Reading a nanobody interface on a bacterial LysR-type helix-turn-helix domain

Target, a bacterial HTH lysR-type domain-containing protein: MNLAQINYFLALCEAGTFTGAAAICGISQQSLSAAIRRLEHELGRPLFNRGRPVRLSPLGEAVKPHFDAILREIDKVHQLSSEHITHSGNDQGREADPSDGVTCARR

Starting nanobody: QVQLQESGGGLVQAGGSLRLSCAASGNTSSIDFDGWYRQAPGKEREFVASISRKGRKFYADSVKGRFTISRDNAKNTVYLQMNSLKPEDTAVYYCAVIELGGGESDGVDYYWGQGTQVTVSS

In silico complex, binder last:
Amino acid sequence: MNLAQINYFLALCEAGTFTGAAAICGISQQSLSAAIRRLEHELGRPLFNRGRPVRLSPLGEAVKPHFDAILREIDKVHQLSSEHITHSGNDQGREADPSDGVTCARR
Amino acid sequence: QVQLQESGGGLVQAGGSLRLSCAASGNTSSIDFDGWYRQAPGKEREFVASISRKGRKFYADSVKGRFTISRDNAKNTVYLQMNSLKPEDTAVYYCAVIELGGGESDGVDYYWGQGTQVTVSS
Repeated sequence: MNLAQINYFLALCEAGTFTGAAAICGISQQSLSAAIRRLEHELGRPLFNRGRPVRLSPLGEAVKPHFDAILREIDKVHQLSSEHITHSGNDQGREADPSDGVTCARR
Repeated sequence: QVQLQESGGGLVQAGGSLRLSCAASGNTSSIDFDGWYRQAPGKEREFVASISRKGRKFYADSVKGRFTISRDNAKNTVYLQMNSLKPEDTAVYYCAVIELGGGESDGVDYYWGQGTQVTVSS
């Protein structure tokens, strides 16, 4: 199981068709379908029901909130790595603010 | 029906940054996704990034960690923040609006801007 497969699963949930999901992920429909099948094989059960429109299976419904949570946690990690951390403290030549660590101070 | 205007392209040295903007006007009620694509001379147009109405983002492997797509709903504008630019990022960058088919249809329609040139010198 990898993050690409989880992204493709959630893209298919959002787009409702394999063609649409492939478009928003920027891959071929064949590649998307193959990735979904590999994920289903690893889990031992289908995640989507056959037919039109595409619908979540019972296992698909059960795992979707967990896959959403996994991606949210990954986004938090990326957000932390890209944030500018500004500090306000006594050793910077300003009086301390009650909310130290989030305010800018002149030096 | 929808009109797209890119801006923010230019010449930049390797390692530098640019921010592209795509302003959408006209009938935007049927837009499902916004995207950025690029086309280098002699190559096919390739996917860069997309963002859904709900803010879910997708990236090509070649730009993950360096590029960030975002949207300002108040301005109907999509952005592409490009950091750590490389000469191989040199291309015309196109904004796209993506409409998905409904019901029994699984078609996908693209509406393109005119493009903005990004040139990354070594």

The site is mostly helical, with a nonpolar patch around the target's Ala11, Ala15, Ile24 and Cys25 and the acidic Glu14 and Asp68 nearby. The nanobody initially covers it with CDR2, CDR3, Phe33 of CDR1 and framework Phe47. Both chains are numbered sequentially, not by an antibody scheme. All structures and verdicts on binding here come from prediction, with nothing measured.

Each design is compared with its parent, the best sequence up to that point. Changed residues always belong to the binder, and the residues they touch belong to the target.

The first design makes Ile31Ser in CDR1, where the isoleucine has no steady target contact. It comes out ahead in the prediction and becomes the parent. Serine makes no steady contact either, so the interface offers no direct explanation, though a small polar residue may suit the loop better.

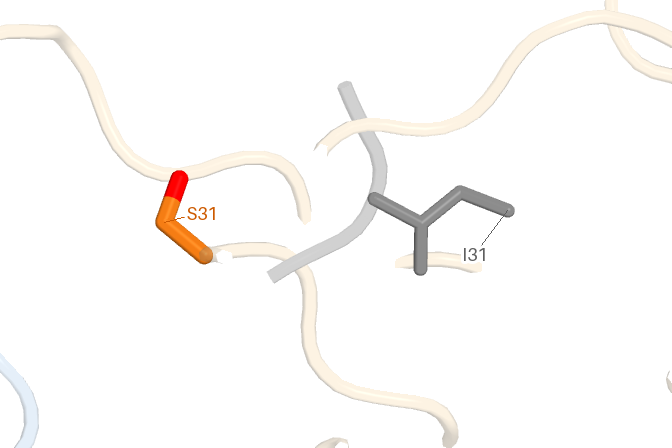
Ile31Ser, with the old binder laid onto the new pose, the old side chain gray and the new one orange; target residues, blue in these close-ups, are too distant to appear. Throughout, dashed lines are the polar contacts of just the one model drawn; the discussion ignores those that don't recur across predictions.

Next come Ser52Asp and Arg56Glu in CDR2, with Gly102Arg in CDR3. Ser52 packs against and hydrogen-bonds to Glu14. Arg56 lies on Leu10 and forms salt bridges with Glu14 and Asp68, close to the like-charged Lys64. Gly102 has no steady contact. The prediction puts this design far behind, without a reliable pose. Two new carboxylates facing an acidic surface probably repel it, although the three changes cannot be separated.

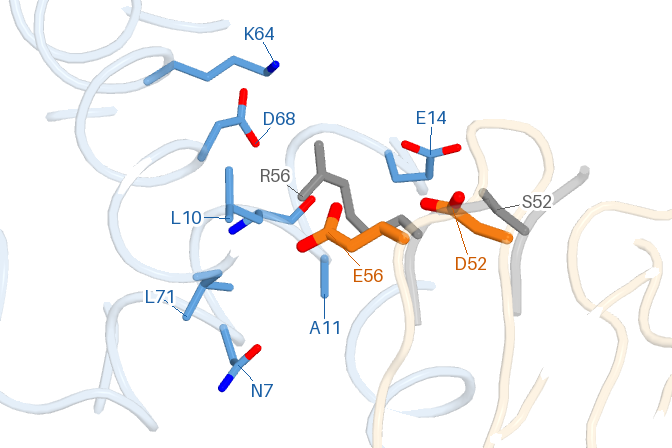
Arg56Glu and Ser52Asp, laid onto the parent's pose near the target's Leu10, Glu14, Lys64 and Asp68.

Another design combines Lys54Ser, Arg56Tyr and Leu100Ile. Lys54 only grazes Glu14, Arg56 has its two salt bridges and its Leu10 contact, and Leu100 in CDR3 rests on Ala15 and Gly20. This one comes out ahead and is carried forward. In a shifted pose, Ser54 makes both backbone and side-chain hydrogen bonds to Glu14. Tyr56 lies across Leu10, Glu14 and Asp68 and hydrogen-bonds to Asp68. Ile100 keeps the leucine's partners, and the binder's Phe58 now reaches Asn7. Neutral hydroxyls may satisfy the acids without placing a positive charge beside Lys64, but the credit belongs to the set.

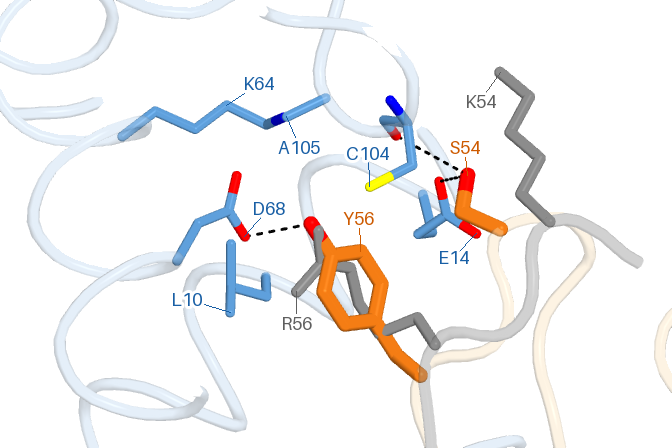
Arg56Tyr and Lys54Ser beside the target's Leu10, Glu14, Lys64 and Asp68.

Phe33Tyr and Ser52Lys alter two neighbors of Glu14: Phe33 packs against it and Ile24, while Ser52 hydrogen-bonds to it. The pair falls far behind, and no dependable pose emerges. Lysine looks complementary to glutamate, but it may be too long for this space, and the tyrosine hydroxyl could also crowd the site.

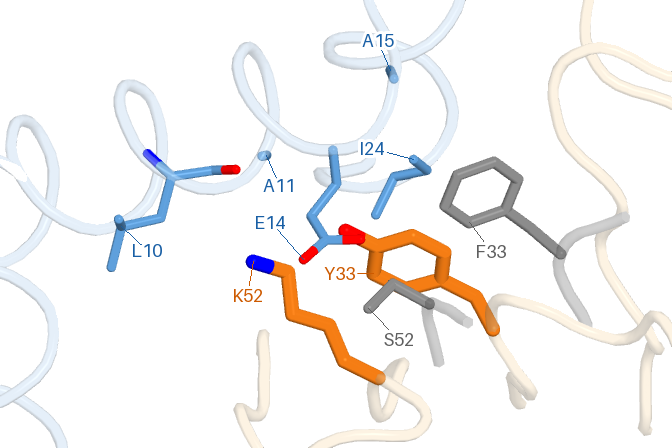
Phe33Tyr and Ser52Lys with the target's Ala11, Glu14, Ala15 and Ile24.

Arg53Met, Tyr56Arg and Ile100Phe go in together. Arg53 hydrogen-bonds to the Glu14 backbone, Tyr56 spans Leu10, Glu14 and Asp68, and Ile100 sits on Ala15 and Gly20. The design lands far behind in the prediction. Met53 has no steady contact, Arg56 touches Leu10 and bridges only to Asp68, and Phe100 adds Ile24. As the pose shifts, the binder also loses Ser52's packing and Ser54's backbone bond. A looser hold around Glu14 may contribute, or the larger ring at 100 may displace the binder.

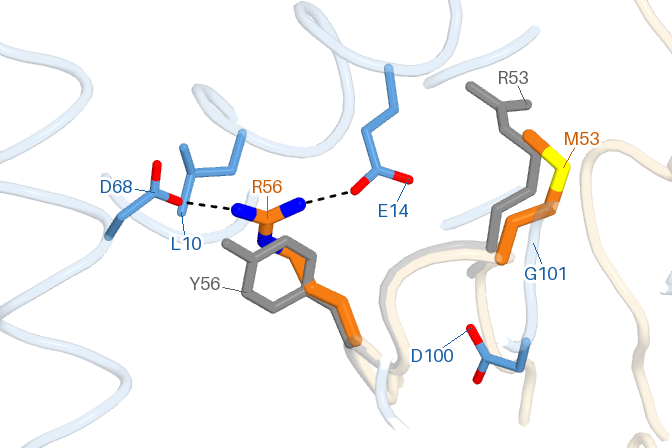
Tyr56Arg and Arg53Met near the target's Leu10, Glu14 and Asp68, with the old binder laid onto the new pose.

Tyr56Pro, on its own, replaces the ring that covers Leu10 and Glu14 and hydrogen-bonds to Asp68. The design comes out about level, and the parent stays. Proline touches only Glu14. The pose moves, costing Ser52's packing, Ser54's backbone bond and Phe58's contact with Asn7, while Phe58 picks up Leu10. That new contact or a stiffer loop may compensate. Either way, the Asp68 bond appears dispensable.

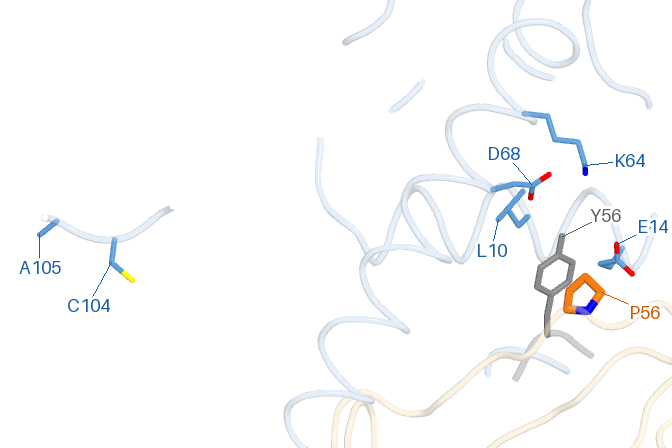
Tyr56Pro with the target's Leu10, Glu14, Lys64 and Asp68.

Phe58Met is paired with Asp106Glu. Phe58 in CDR2 covers Asn7, Ala11, Ile24 and Cys25, and Asp106 in CDR3 forms a salt bridge with the target's Arg52. The prediction places the pair far behind. In the altered pose, methionine touches Asn7, Tyr8 and Cys25 but leaves Ala11 and Ile24, and Glu106 finds no steady partner. Ser52's packing and Ser54's backbone bond go too. A flexible chain probably covers the patch less well than a flat ring, though the lost salt bridge may share the blame.

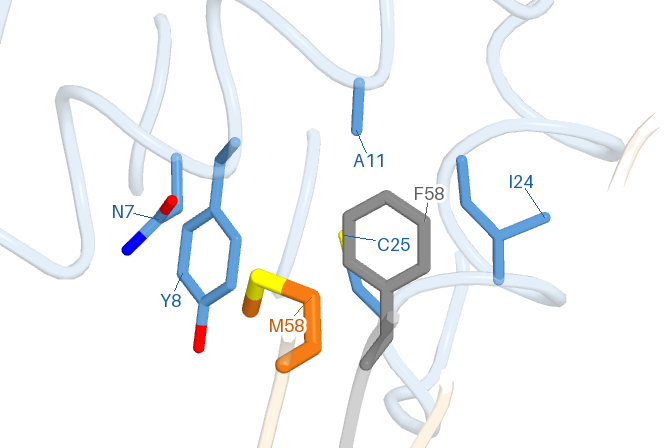
Phe58Met among the target's Asn7, Tyr8, Ala11, Ile24 and Cys25.

Phe58Tyr and Tyr110Phe add a hydroxyl to the ring on Ala11, Ile24 and their neighbors, and remove one from a CDR3 ring that merely brushes Ala23. This design also trails by a wide margin. Both residues keep their partners, although the pose shifts and Ser52 stops packing against Glu14. The contacts explain little here; one possibility is that the nonpolar patch accommodates a hydroxyl poorly.

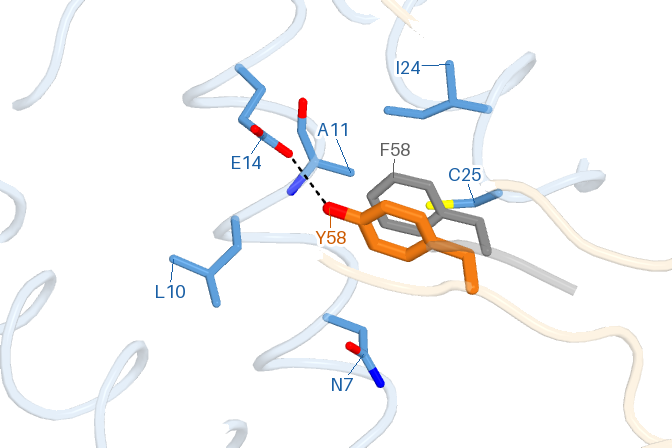
Phe58Tyr with the target's Asn7, Ala11, Ile24 and Cys25.

Ser52Tyr changes only the serine that packs against and hydrogen-bonds to Glu14. It comes out far behind, with no trustworthy placement on the target. Tyrosine still offers a hydroxyl, so the likely problem is size: the ring needs much more room and holds that hydroxyl too far out.

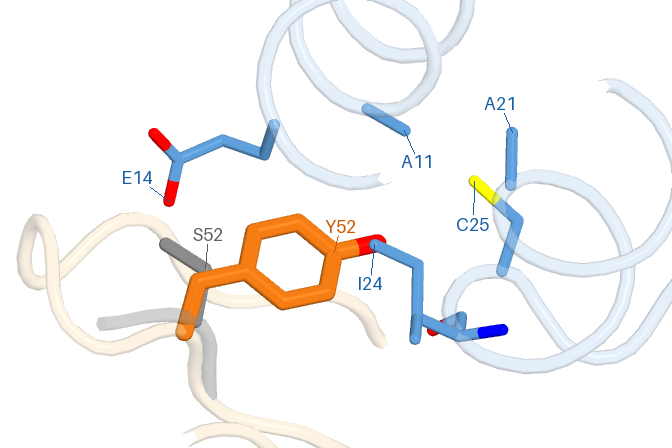
Ser52Tyr, laid onto the parent's pose by the target's Ala11, Glu14, Ile24 and Cys25.

Tyr56Phe and Ile100Val trim the hydroxyl bonded to Asp68 and one carbon from the side chain on Ala15 and Gly20. The prediction leaves this design far behind. Both residues keep their packing partners, but the Asp68 bond disappears. The pose shifts, with Ser54 losing its backbone bond and Phe33 gaining Ala15. Since proline at 56 does without both bonds, their loss is a weak explanation. Valine may underfill its spot, but that change is not isolated.

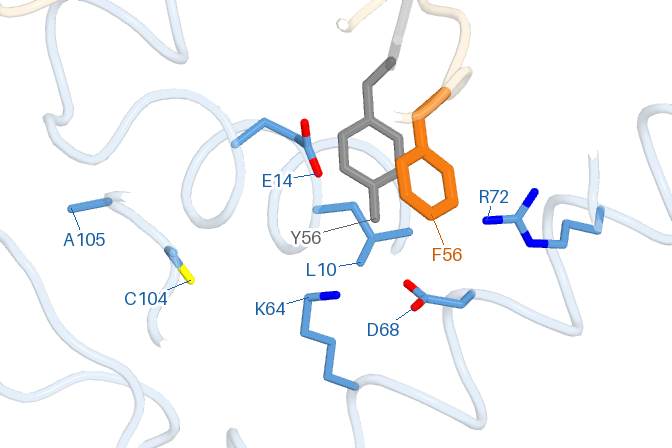
Tyr56Phe beside the target's Leu10, Glu14, Lys64 and Asp68.

Phe33Leu, Ser50Asn and Phe58Ser all involve residues touching Ile24. The two rings pack against it, and Ser50 in CDR2 both contacts it and hydrogen-bonds to its backbone. The result is far behind the parent and has no credible pose. Removing two rings probably strips much of the nonpolar cover, while asparagine may not reproduce the short serine bond.

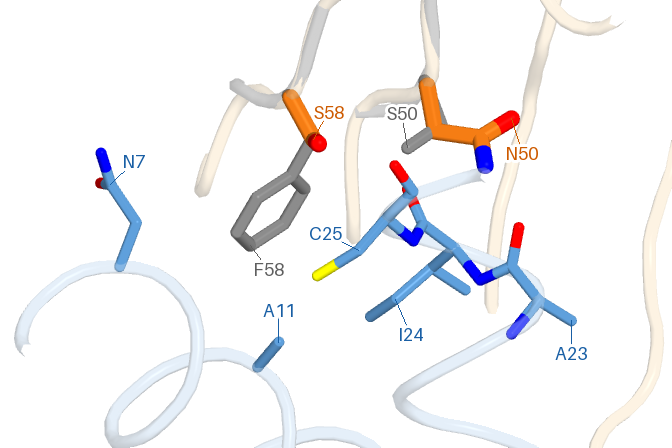
Phe58Ser and Ser50Asn, laid onto the parent's pose near the target's Ala11, Ile24 and Cys25.

Ser52Thr, Ser54Tyr and Tyr110Trp enlarge the two serines bonded to Glu14 and the tyrosine that skims Ala23. Together they come out far behind, and the model cannot place the binder with confidence. Crowding around Glu14 is plausible, but this does not show that threonine alone would be too large.

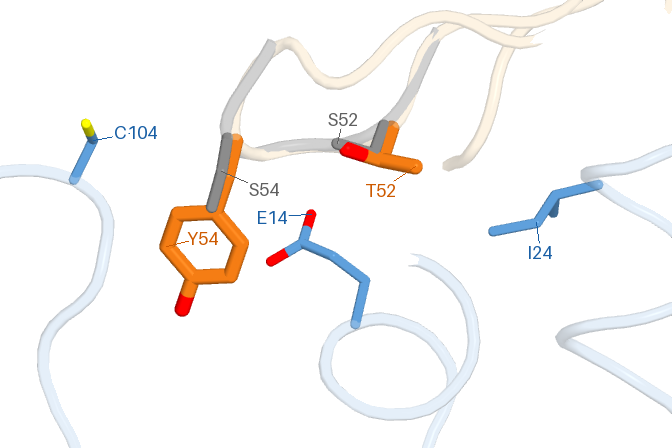
Ser54Tyr and Ser52Thr, laid onto the parent's pose near the target's Glu14 and Ile24.

Phe58Leu is a single change to the ring over Asn7, Ala11, Ile24 and Cys25. It drops far behind in the prediction, again without a reliable pose. Leucine is nonpolar too, which suggests that the patch needs the breadth and flatness of phenylalanine as well as its hydrophobicity.

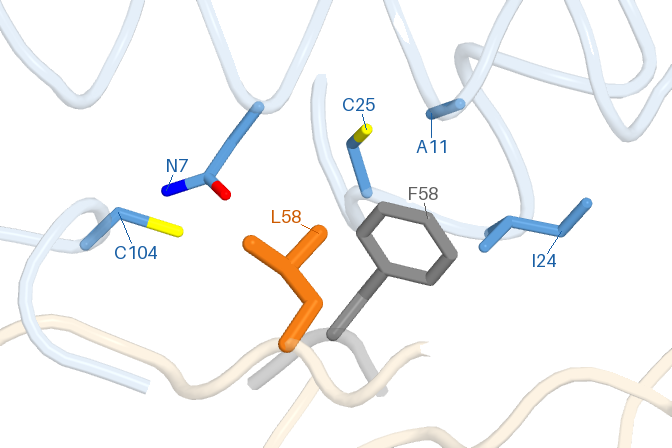
Phe58Leu with the target's Asn7, Ala11, Ile24 and Cys25.

A further design combines Ser50Pro, Ser54Tyr and Phe58Leu, replacing the serines bonded to the Ile24 backbone and to Glu14 along with that same ring. It is far behind, and its placement is uncertain. Phe58Leu does as much alone, so little can be learned about the other two, although proline cannot donate the serine's hydrogen bond.

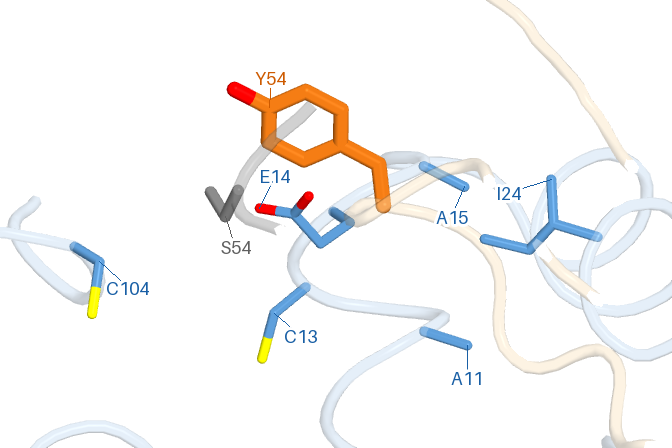
Ser54Tyr, laid onto the parent's pose near the target's Cys13, Glu14 and Ala15.

Glu99Arg and Gly102Ile change two CDR3 residues with no steady target contact. The design comes out ahead in the prediction and takes over as parent. Neither new side chain makes a steady contact, but the pose shifts: the binder's Phe33 gains Ala15, Tyr56 adds a hydrogen bond to Lys64, and Ser54 loses its backbone bond. The effect is presumably indirect, perhaps through loop shape or overall charge.

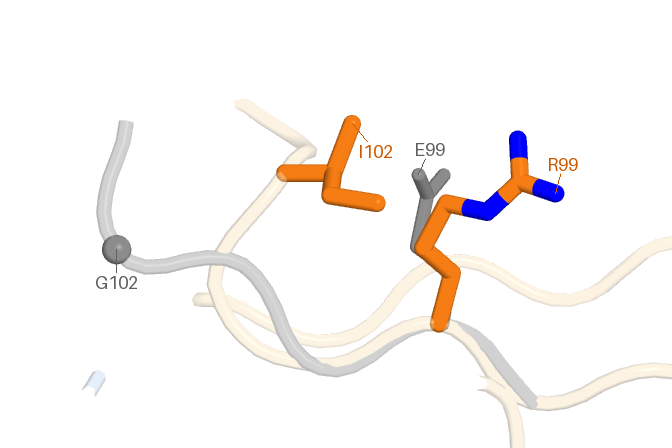
Gly102Ile and Glu99Arg, with the old binder laid onto the new pose and no target residue near enough to draw.

Ser30Asp changes a CDR1 residue that has no steady partner on the target. The prediction is essentially unchanged, and the parent is kept. Aspartate makes no steady contact either, so its charge is probably too far from the site to matter.

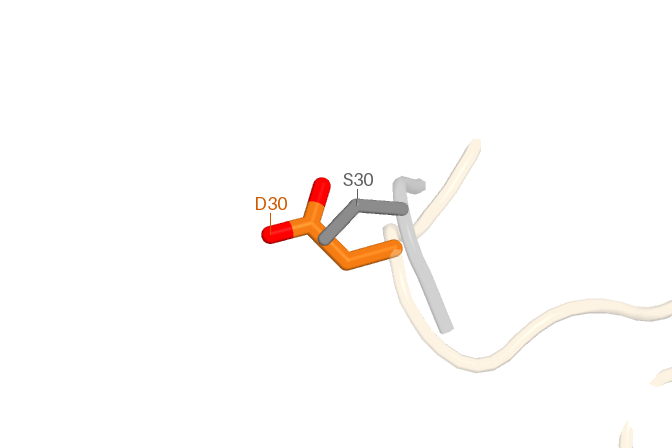
Ser30Asp, with no target residue close enough to show.

Ser50Arg and Tyr110Trp replace the serine held against Ile24 and its backbone, and the ring in glancing contact with Ala23. The pair ends up far behind, with no convincing pose. Arginine probably cannot fit where serine approaches the backbone so closely, although the tryptophan may contribute.

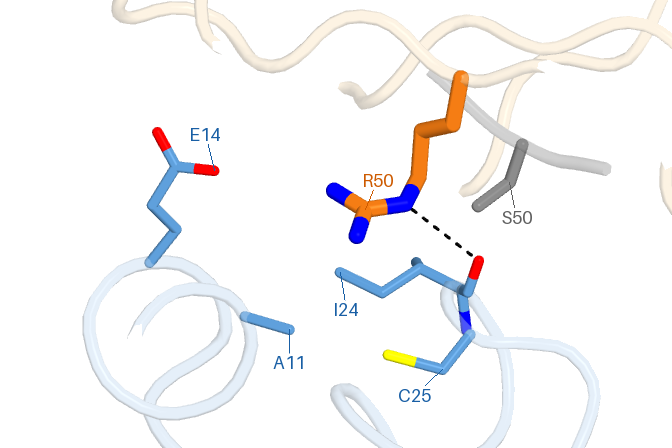
Ser50Arg with the target's Ala11, Glu14, Ile24 and Cys25.

Ser50Gly, Phe58Gly and Asp106Tyr act on the serine bonded to Ile24, the ring on Ala11, Ile24 and Cys25, and an aspartate that now only grazes Thr19. The prediction puts this design far behind and yields no dependable pose. The glycines remove both a hydroxyl and a broad packing surface, which seems sufficient whatever the tyrosine does.

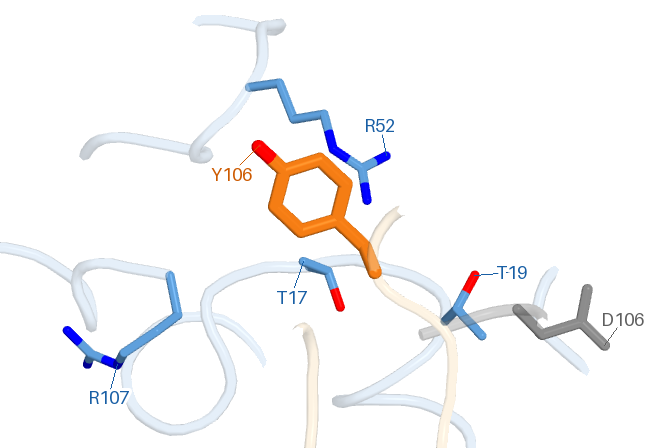
Asp106Tyr, laid onto the parent's pose near the target's Thr17, Thr19 and Arg52.

The best design overall carries Ile31Ser, Lys54Ser, Arg56Tyr, Glu99Arg, Leu100Ile and Gly102Ile. It comes out far ahead of the start in the prediction, with a confidently modelled interface.

Its sequence: QVQLQESGGGLVQAGGSLRLSCAASGNTSSSDFDGWYRQAPGKEREFVASISRSGYKFYADSVKGRFTISRDNAKNTVYLQMNSLKPEDTAVYYCAVIRIGIGESDGVDYYWGQGTQVTVSS

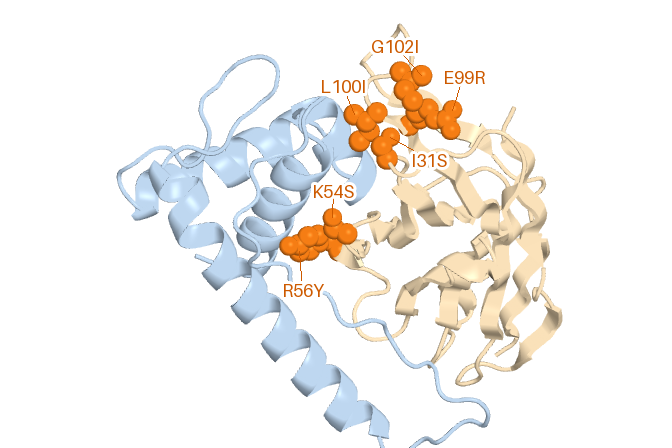
The whole final complex, with the target pale blue, the binder pale orange and side chains that differ from the start shown as orange spheres.

The predictions favor nonpolar cover around the target's Ile24 and Cys25, supplied by the binder's Phe33, Phe47, Phe58 and Ile98. Phe58 has the clearest support, since even leucine alone falls far behind. Ile100 covers the target's Ala15 and Gly20, and Val108 covers Thr19 and Ala23. Designs with either phenylalanine or valine at 100 trail, though always with other changes.

They also favor small hydroxyl side chains for the close polar contacts: the binder's Ser50 at the Ile24 backbone, and Ser52 and Ser54 at Glu14. Position 56 has more latitude, with tyrosine hydrogen-bonding to the target's Lys64 and Asp68 but proline drawing level where tested. The changes to avoid, on these predictions, are bulk at the three serines, new acids facing Glu14 and Asp68, and loss of the phenylalanine rings. Loop positions outside the contact surface remain worth exploring.